A binder at this site faces a mixed chemical problem. The target offers a helix on which small residues, with little surface to bury, lie between long charged side chains, followed by a proline-containing loop with exposed backbone. The target is a bacterial ABM domain-containing protein, and the binder is a nanobody, numbered sequentially along its chain.

Target sequence: MHTVIRHYSGAGASELAGQISAQAEGVEAGIRSVPGVISYALVKTVDGCISITVCEDKVGADQSVKAAAEFVRDKCTAQASPPVVSEGETVIHFIT

Starting nanobody: EVQLVESGGGLVQAGGSLRLSCVASGIIYEDDAIAWYRQPPGNERDWVATIFGDITLYADSVKGRFTVSRDNAKNTLYLQMNSLEPEDTATYYCWDSERRIWGQGTLVTVSS

A model of the two together, with the target as the first chain:
Amino acid sequence: MHTVIRHYSGAGASELAGQISAQAEGVEAGIRSVPGVISYALVKTVDGCISITVCEDKVGADQSVKAAAEFVRDKCTAQASPPVVSEGETVIHFIT
Amino acid sequence: EVQLVESGGGLVQAGGSLRLSCVASGIIYEDDAIAWYRQPPGNERDWVATIFGDITLYADSVKGRFTVSRDNAKNTLYLQMNSLEPEDTATYYCWDSERRIWGQGTLVTVSS
């Protein structure tokens, strides 16, 4: 089990977060296209956004990163820096 | 229980067209994302296209050539493939995101 966090911040990130939020169903469609994704959260922050993706393995995580990047490239126009990506082994994951 | 069955595969010459079908044995809701994948011989499955409600998404390699659509009355998804290239040769699968199930696959062979 592997978790990937993508963090958009800095110049242009607030505009990008607005564009992503306005197209939330398109983001959902892209992430749902990845079979290895277990769960997904998209978080609007004060100056940008964060995505948290939990996957079966590193392969699913890499596919989810690709799907997210393609969505931003194709569906967004904001001039923002690439996200800071953090990832690692998922130690605890549950839904209540 | 939902099962997915792909059909419409076959042999076609480069530049040709083919339409694949994915028939579901149950109701597919609009809030369910259904994806087409393909597996070239000896390679991994690659994402091709997704339909989720009115939203369609395409891989770069098929944009402008492939179109995904849905007929809810028939519980059927379609993949219209135009301007086919030898690189499009693969077994094509549909995948249901809500139920996390695959179809059996349909083979497409594009000859030069």

Initially, the binder's CDR2 lies along the target helix from Glu25 to Ser33, while CDR3 reaches target Arg32 and the loop around Pro35. All structures here are computed, and each outcome comes from comparing predicted interfaces rather than from measurement. Mutations are always in the binder, and each step starts from the parent sequence, the best design so far.

## Step 1: CDR2 and Ser97

Thr50Leu, Phe52Gly, Leu57Thr and Ser97Asn come out far behind in the prediction. The variant has no reliable placement on the target. Leucine cannot make Thr50's hydrogen bond to target Ser33, and glycine removes the ring covering target Glu28 and Ala29. Either loss could matter, as could the other mutations.

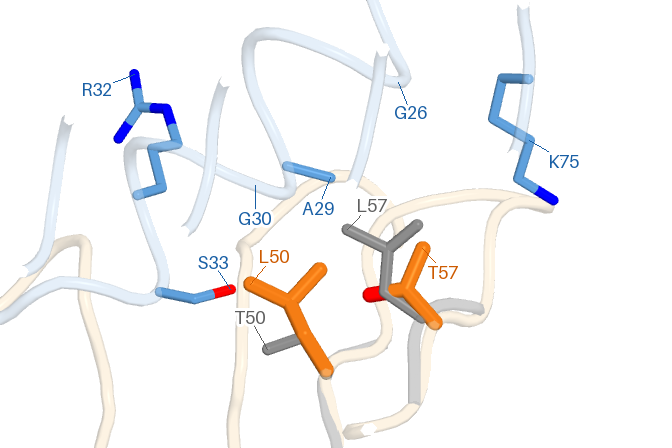
Leu57Thr and Thr50Leu laid onto the parent's pose, with old side chains gray, new ones orange, and target residues, including Ala29 and Ser33, blue. Dashes in these pictures mark polar contacts in a single prediction; the text counts only contacts that most of the models share.

## Step 2: Positions 52 and 53

Phe52Leu with Gly53Lys comes out ahead. Leucine preserves the contacts with target Glu28 and Ala29, while lysine reaches target Glu25, lying against it and forming a salt bridge where glycine had no lasting contact. Binder Ser97 and the Asp31 backbone also gain hydrogen bonds to target Arg32. The charge pair is a plausible, though not isolated, cause. This variant becomes the parent sequence.

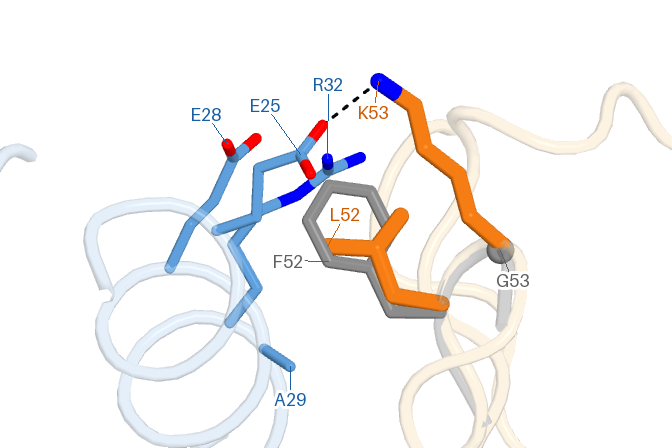
Phe52Leu and Gly53Lys with target Glu25, Glu28, Ala29 and Arg32.

## Step 3: Positions 31 and 97

Asp31Leu and Ser97Tyr leave the design far behind, without a dependable pose. Both original residues hydrogen-bond to target Arg32, and a bulky tyrosine may not fit where serine sits.

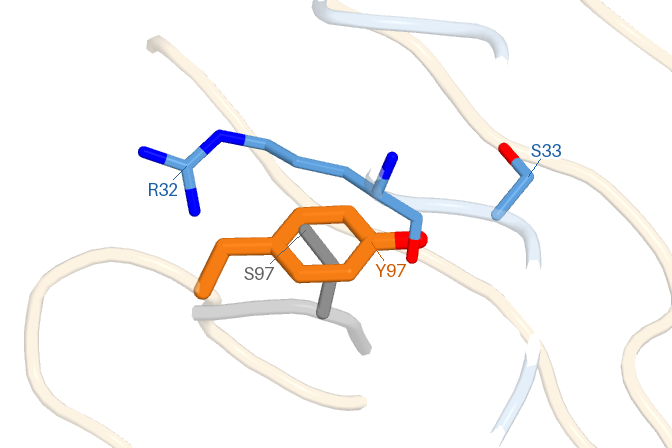
Ser97Tyr beside target Arg32 and Ser33.

## Step 4: Along the helix

With Thr50Asn, Ile55Met, Leu57Val and Ser97Leu, the prediction falls far behind. The parent's residues touch the target helix from Glu25 to Ser33, so much of the fit changes at once. No credible complex emerges to show which change hurts.

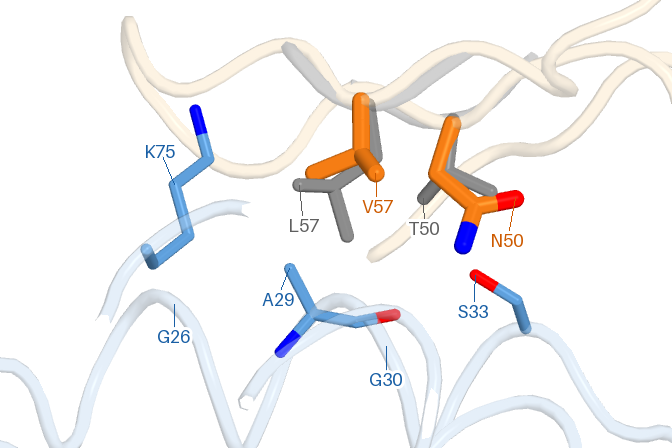
Thr50Asn and Leu57Val laid onto the parent's pose near target Ala29, Gly30 and Ser33.

## Step 5: Positions 54 and 55

Asp54Ser and Ile55Val come out ahead. Position 54 makes no persistent contact either way, valine retains isoleucine's contacts with target Glu25 and Gly26, and binder Thr50 now touches target Ala29. A shorter side chain may let CDR2 settle closer, or losing a negative charge may help near the target's glutamates. Both mutations enter the parent sequence.

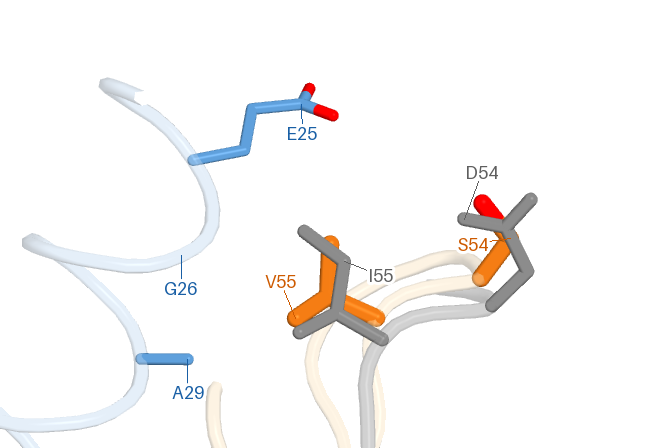
Ile55Val and Asp54Ser with target Glu25, Gly26 and Ala29.

## Step 6: Positions 34 and 52

Ile34Val with Leu52Tyr finishes about level with the parent sequence. Position 34 stays out of contact. Tyrosine extends leucine's reach to target Glu25 and Arg32 and hydrogen-bonds to Glu28 and Arg32, while binder Val55 gains target Ala29. However, binder Asp31 loses its backbone hydrogen bond and Asp32 its salt bridge to target Arg32, and binder Trp47 leaves target Ser33. Gains and losses seem to cancel, and neither mutation is kept.

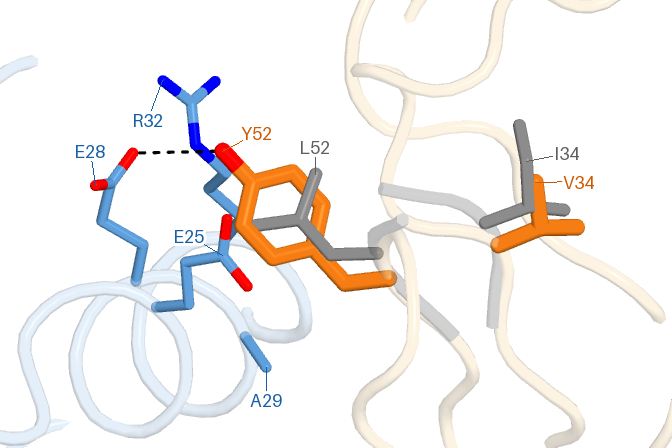
Leu52Tyr and Ile34Val with target Glu25, Glu28, Ala29 and Arg32.

## Step 7: CDR1 and position 52

Combining Tyr29Ile, Asp31Asn, Ile34Val and Leu52Tyr puts the design ahead in the prediction. Tyr52 makes the same contacts as in step 6, with similar losses nearby, and binder Ser97 also gives up its hydrogen bond to target Arg32. Only Tyr29Ile and Asp31Asn distinguish the two variants, yet neither new residue steadily touches the target, so contacts do not explain the gain. All four mutations join the parent sequence.

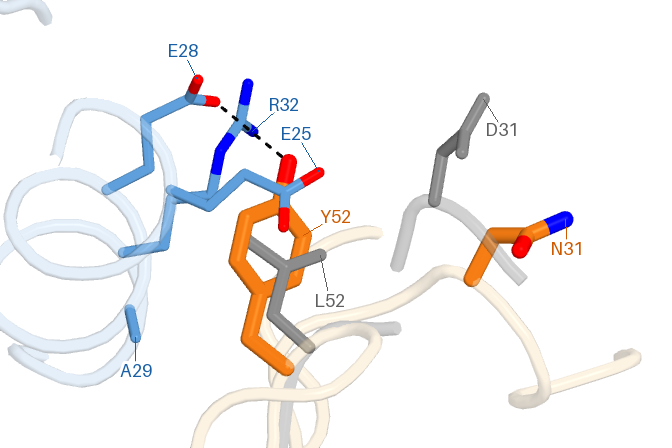
Leu52Tyr and Asp31Asn with target Glu25, Glu28, Ala29 and Arg32.

## Step 8: Positions 52 and 57

Tyr52Ile and Leu57Phe come out far behind, and the binder's position becomes uncertain. Isoleucine lacks tyrosine's hydroxyl, but the similar leucine served earlier, so crowding by phenylalanine near target Ala29 is also a suspect.

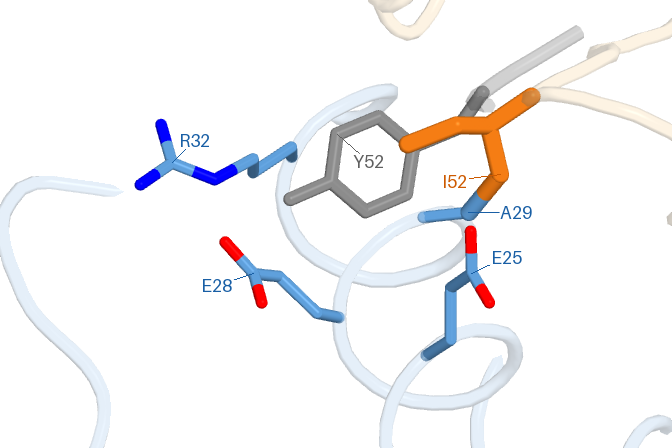
Tyr52Ile with target Glu25, Glu28, Ala29 and Arg32.

## Step 9: Positions 52 and 97

The prediction places Tyr52Glu with Ser97Tyr far behind and settles on no pose. Glutamate would bring negative charge beside target Glu25 and Glu28, while tyrosine again adds bulk next to target Arg32.

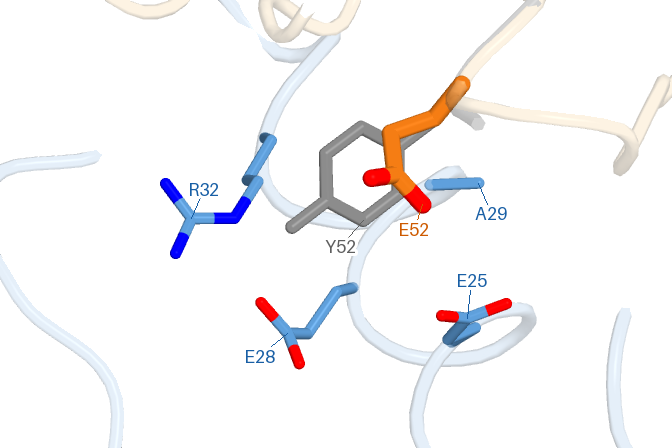
Tyr52Glu laid onto the parent's pose among target Glu25, Glu28 and Arg32.

## Step 10: Positions 50 and 95

Thr50Arg and Trp95Phe land far behind. Arginine touches target Gly30 and Ser33 but loses threonine's Ser33 hydrogen bond and Ala29 contact. Phenylalanine keeps target Pro35 but no longer reaches Ser33. Binder Ser97 trades its packing against target Arg32 for a hydrogen bond to that residue's backbone, and binder Arg100 loses its bond to the Pro35 backbone. The fit around Ser33 appears to need the original shapes.

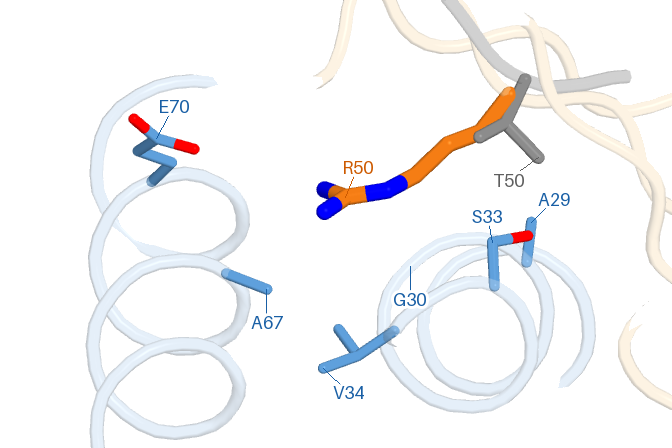
Thr50Arg with target Ala29, Gly30 and Ser33.

## Step 11: Positions 57 and 100

Leu57Arg paired with Arg100Asp comes out far behind, with no trustworthy complex. Arg100 in CDR3 hydrogen-bonds to the backbone of target Pro35 and Val37 and pairs with target Glu56. Aspartate cannot donate those bonds and would probably repel Glu56. Arginine at 57 meanwhile puts charge at a nonpolar contact.

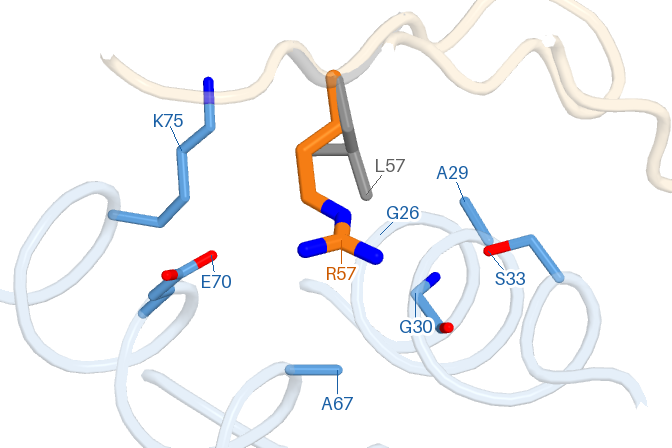
Leu57Arg laid onto the parent's pose near target Ala29, Glu70 and Lys75.

## Step 12: All three CDRs

Ala33Leu, Val55Ile, Leu57Phe and Arg100Phe drop the design far behind. The first three add bulk against the target helix, and the last removes the polar links to the loop. Without a convincing pose, these possible causes cannot be separated.

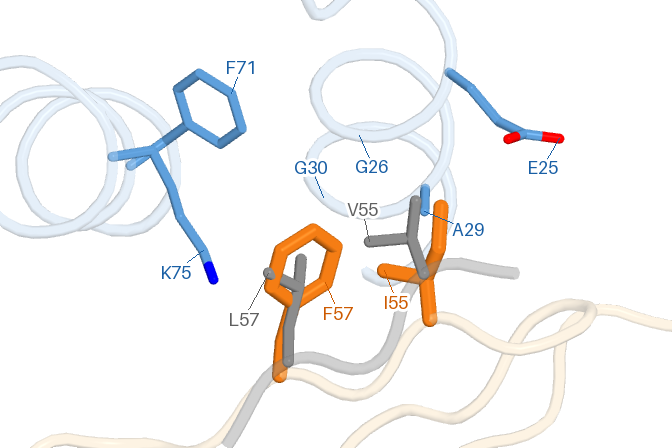
Leu57Phe and Val55Ile near target Glu25, Gly26 and Ala29.

## Step 13: Positions 55 and 57

Val55Tyr and Leu57Asn come out behind. Tyrosine still touches target Glu25 and Gly26, but positions 55, 57 and 50 all lose target Ala29. Binder Tyr52 and Lys53 also stop resting against target Glu25. This suggests that CDR2 sits less snugly on the helix.

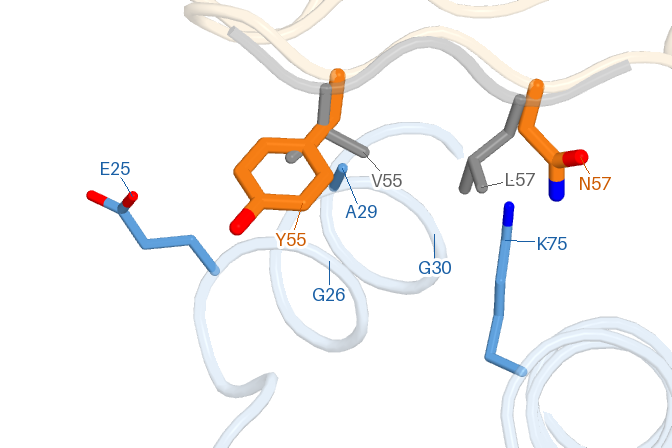
Val55Tyr and Leu57Asn with target Glu25, Gly26 and Ala29.

## Step 14: CDR2 and CDR3

Together, Lys53Arg, Val55His, Leu57His and Ser97Trp finish far behind, and no clear binding geometry is predicted. Arginine preserves the charge facing target Glu25, but polar rings replace the aliphatic groups over target Ala29, and tryptophan may crowd target Arg32.

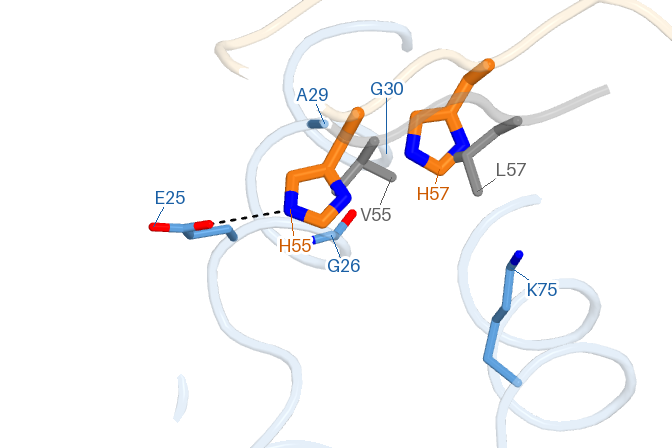
Leu57His and Val55His near target Glu25, Gly26 and Ala29.

## Step 15: Positions 52 and 100

Tyr52Ser with Arg100Val trails far behind in the prediction and finds no reliable seat. Serine is probably too short to span target Glu25 to Arg32, and valine offers neither hydrogen bonds to the loop nor a partner for target Glu56.

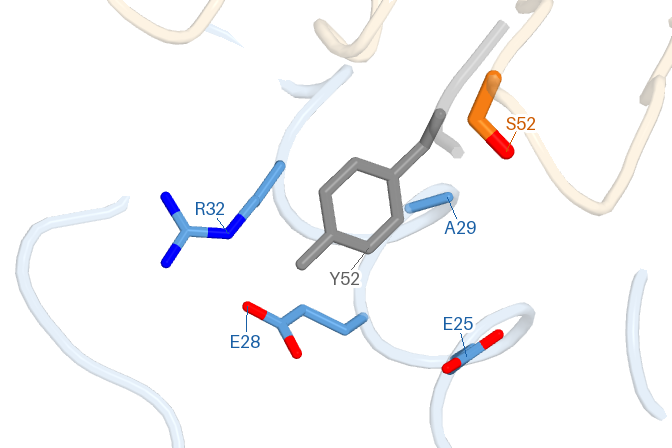
Tyr52Ser with target Glu25, Glu28, Ala29 and Arg32.

## Step 16: CDR2 and Trp95

Thr50Trp, Tyr52His, Leu57Ile and Trp95Phe come out far behind, leaving the pose unresolved. All four alter contacts with the target helix. Tryptophan may be too large beside target Ser33, but its effect is not isolated.

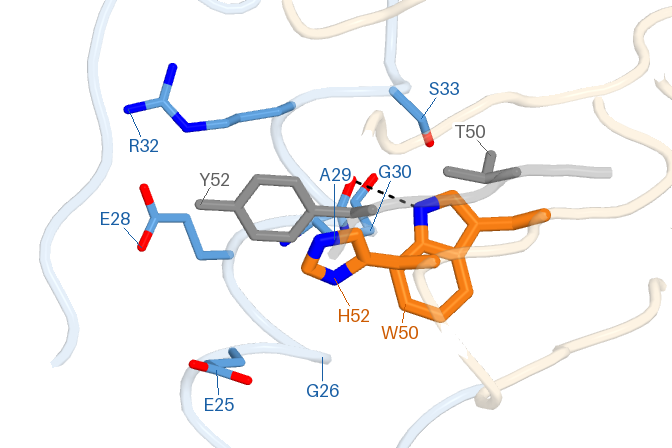
Tyr52His and Thr50Trp with target Glu28, Ala29, Arg32 and Ser33.

## What the target wants

The best design is the parent sequence from step 7, whose confidently predicted interface comes out far ahead of the start. It carries Tyr29Ile, Asp31Asn, Ile34Val, Phe52Tyr, Gly53Lys, Asp54Ser and Ile55Val.

Final nanobody: EVQLVESGGGLVQAGGSLRLSCVASGIIIENDAVAWYRQPPGNERDWVATIYKSVTLYADSVKGRFTVSRDNAKNTLYLQMNSLEPEDTATYYCWDSERRIWGQGTLVTVSS

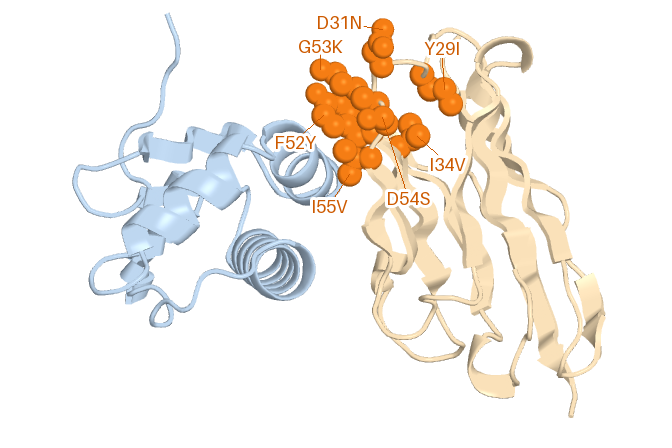
The final complex, with the target pale blue, the binder pale orange and side chains that differ from the start as orange spheres.

The predictions favor compact aliphatic groups, binder Val55 and Leu57, over the small target residues around Ala29, with binder Lys53 countering target Glu25. Binder Tyr52 spans the helix, though its design pulls ahead only with the added CDR1 mutations. Small binder Ala33 and Ser97 flank target Arg32, and the hydroxyls of binder Thr50 and Tyr37 hydrogen-bond to target Ser33.

At the loop, the favored design sets binder Tyr37, Trp95 and Trp102 against target Pro35, and binder Arg100 against the backbone and Glu56. Framework Asp60 and Lys63 pair with target Arg73 and Asp74, but are never varied.

The predictions argue against larger side chains at binder positions 50 and 97, polar or aromatic ones at 57, and losing Arg100. Because these mutations always come with others, each warning is an inference.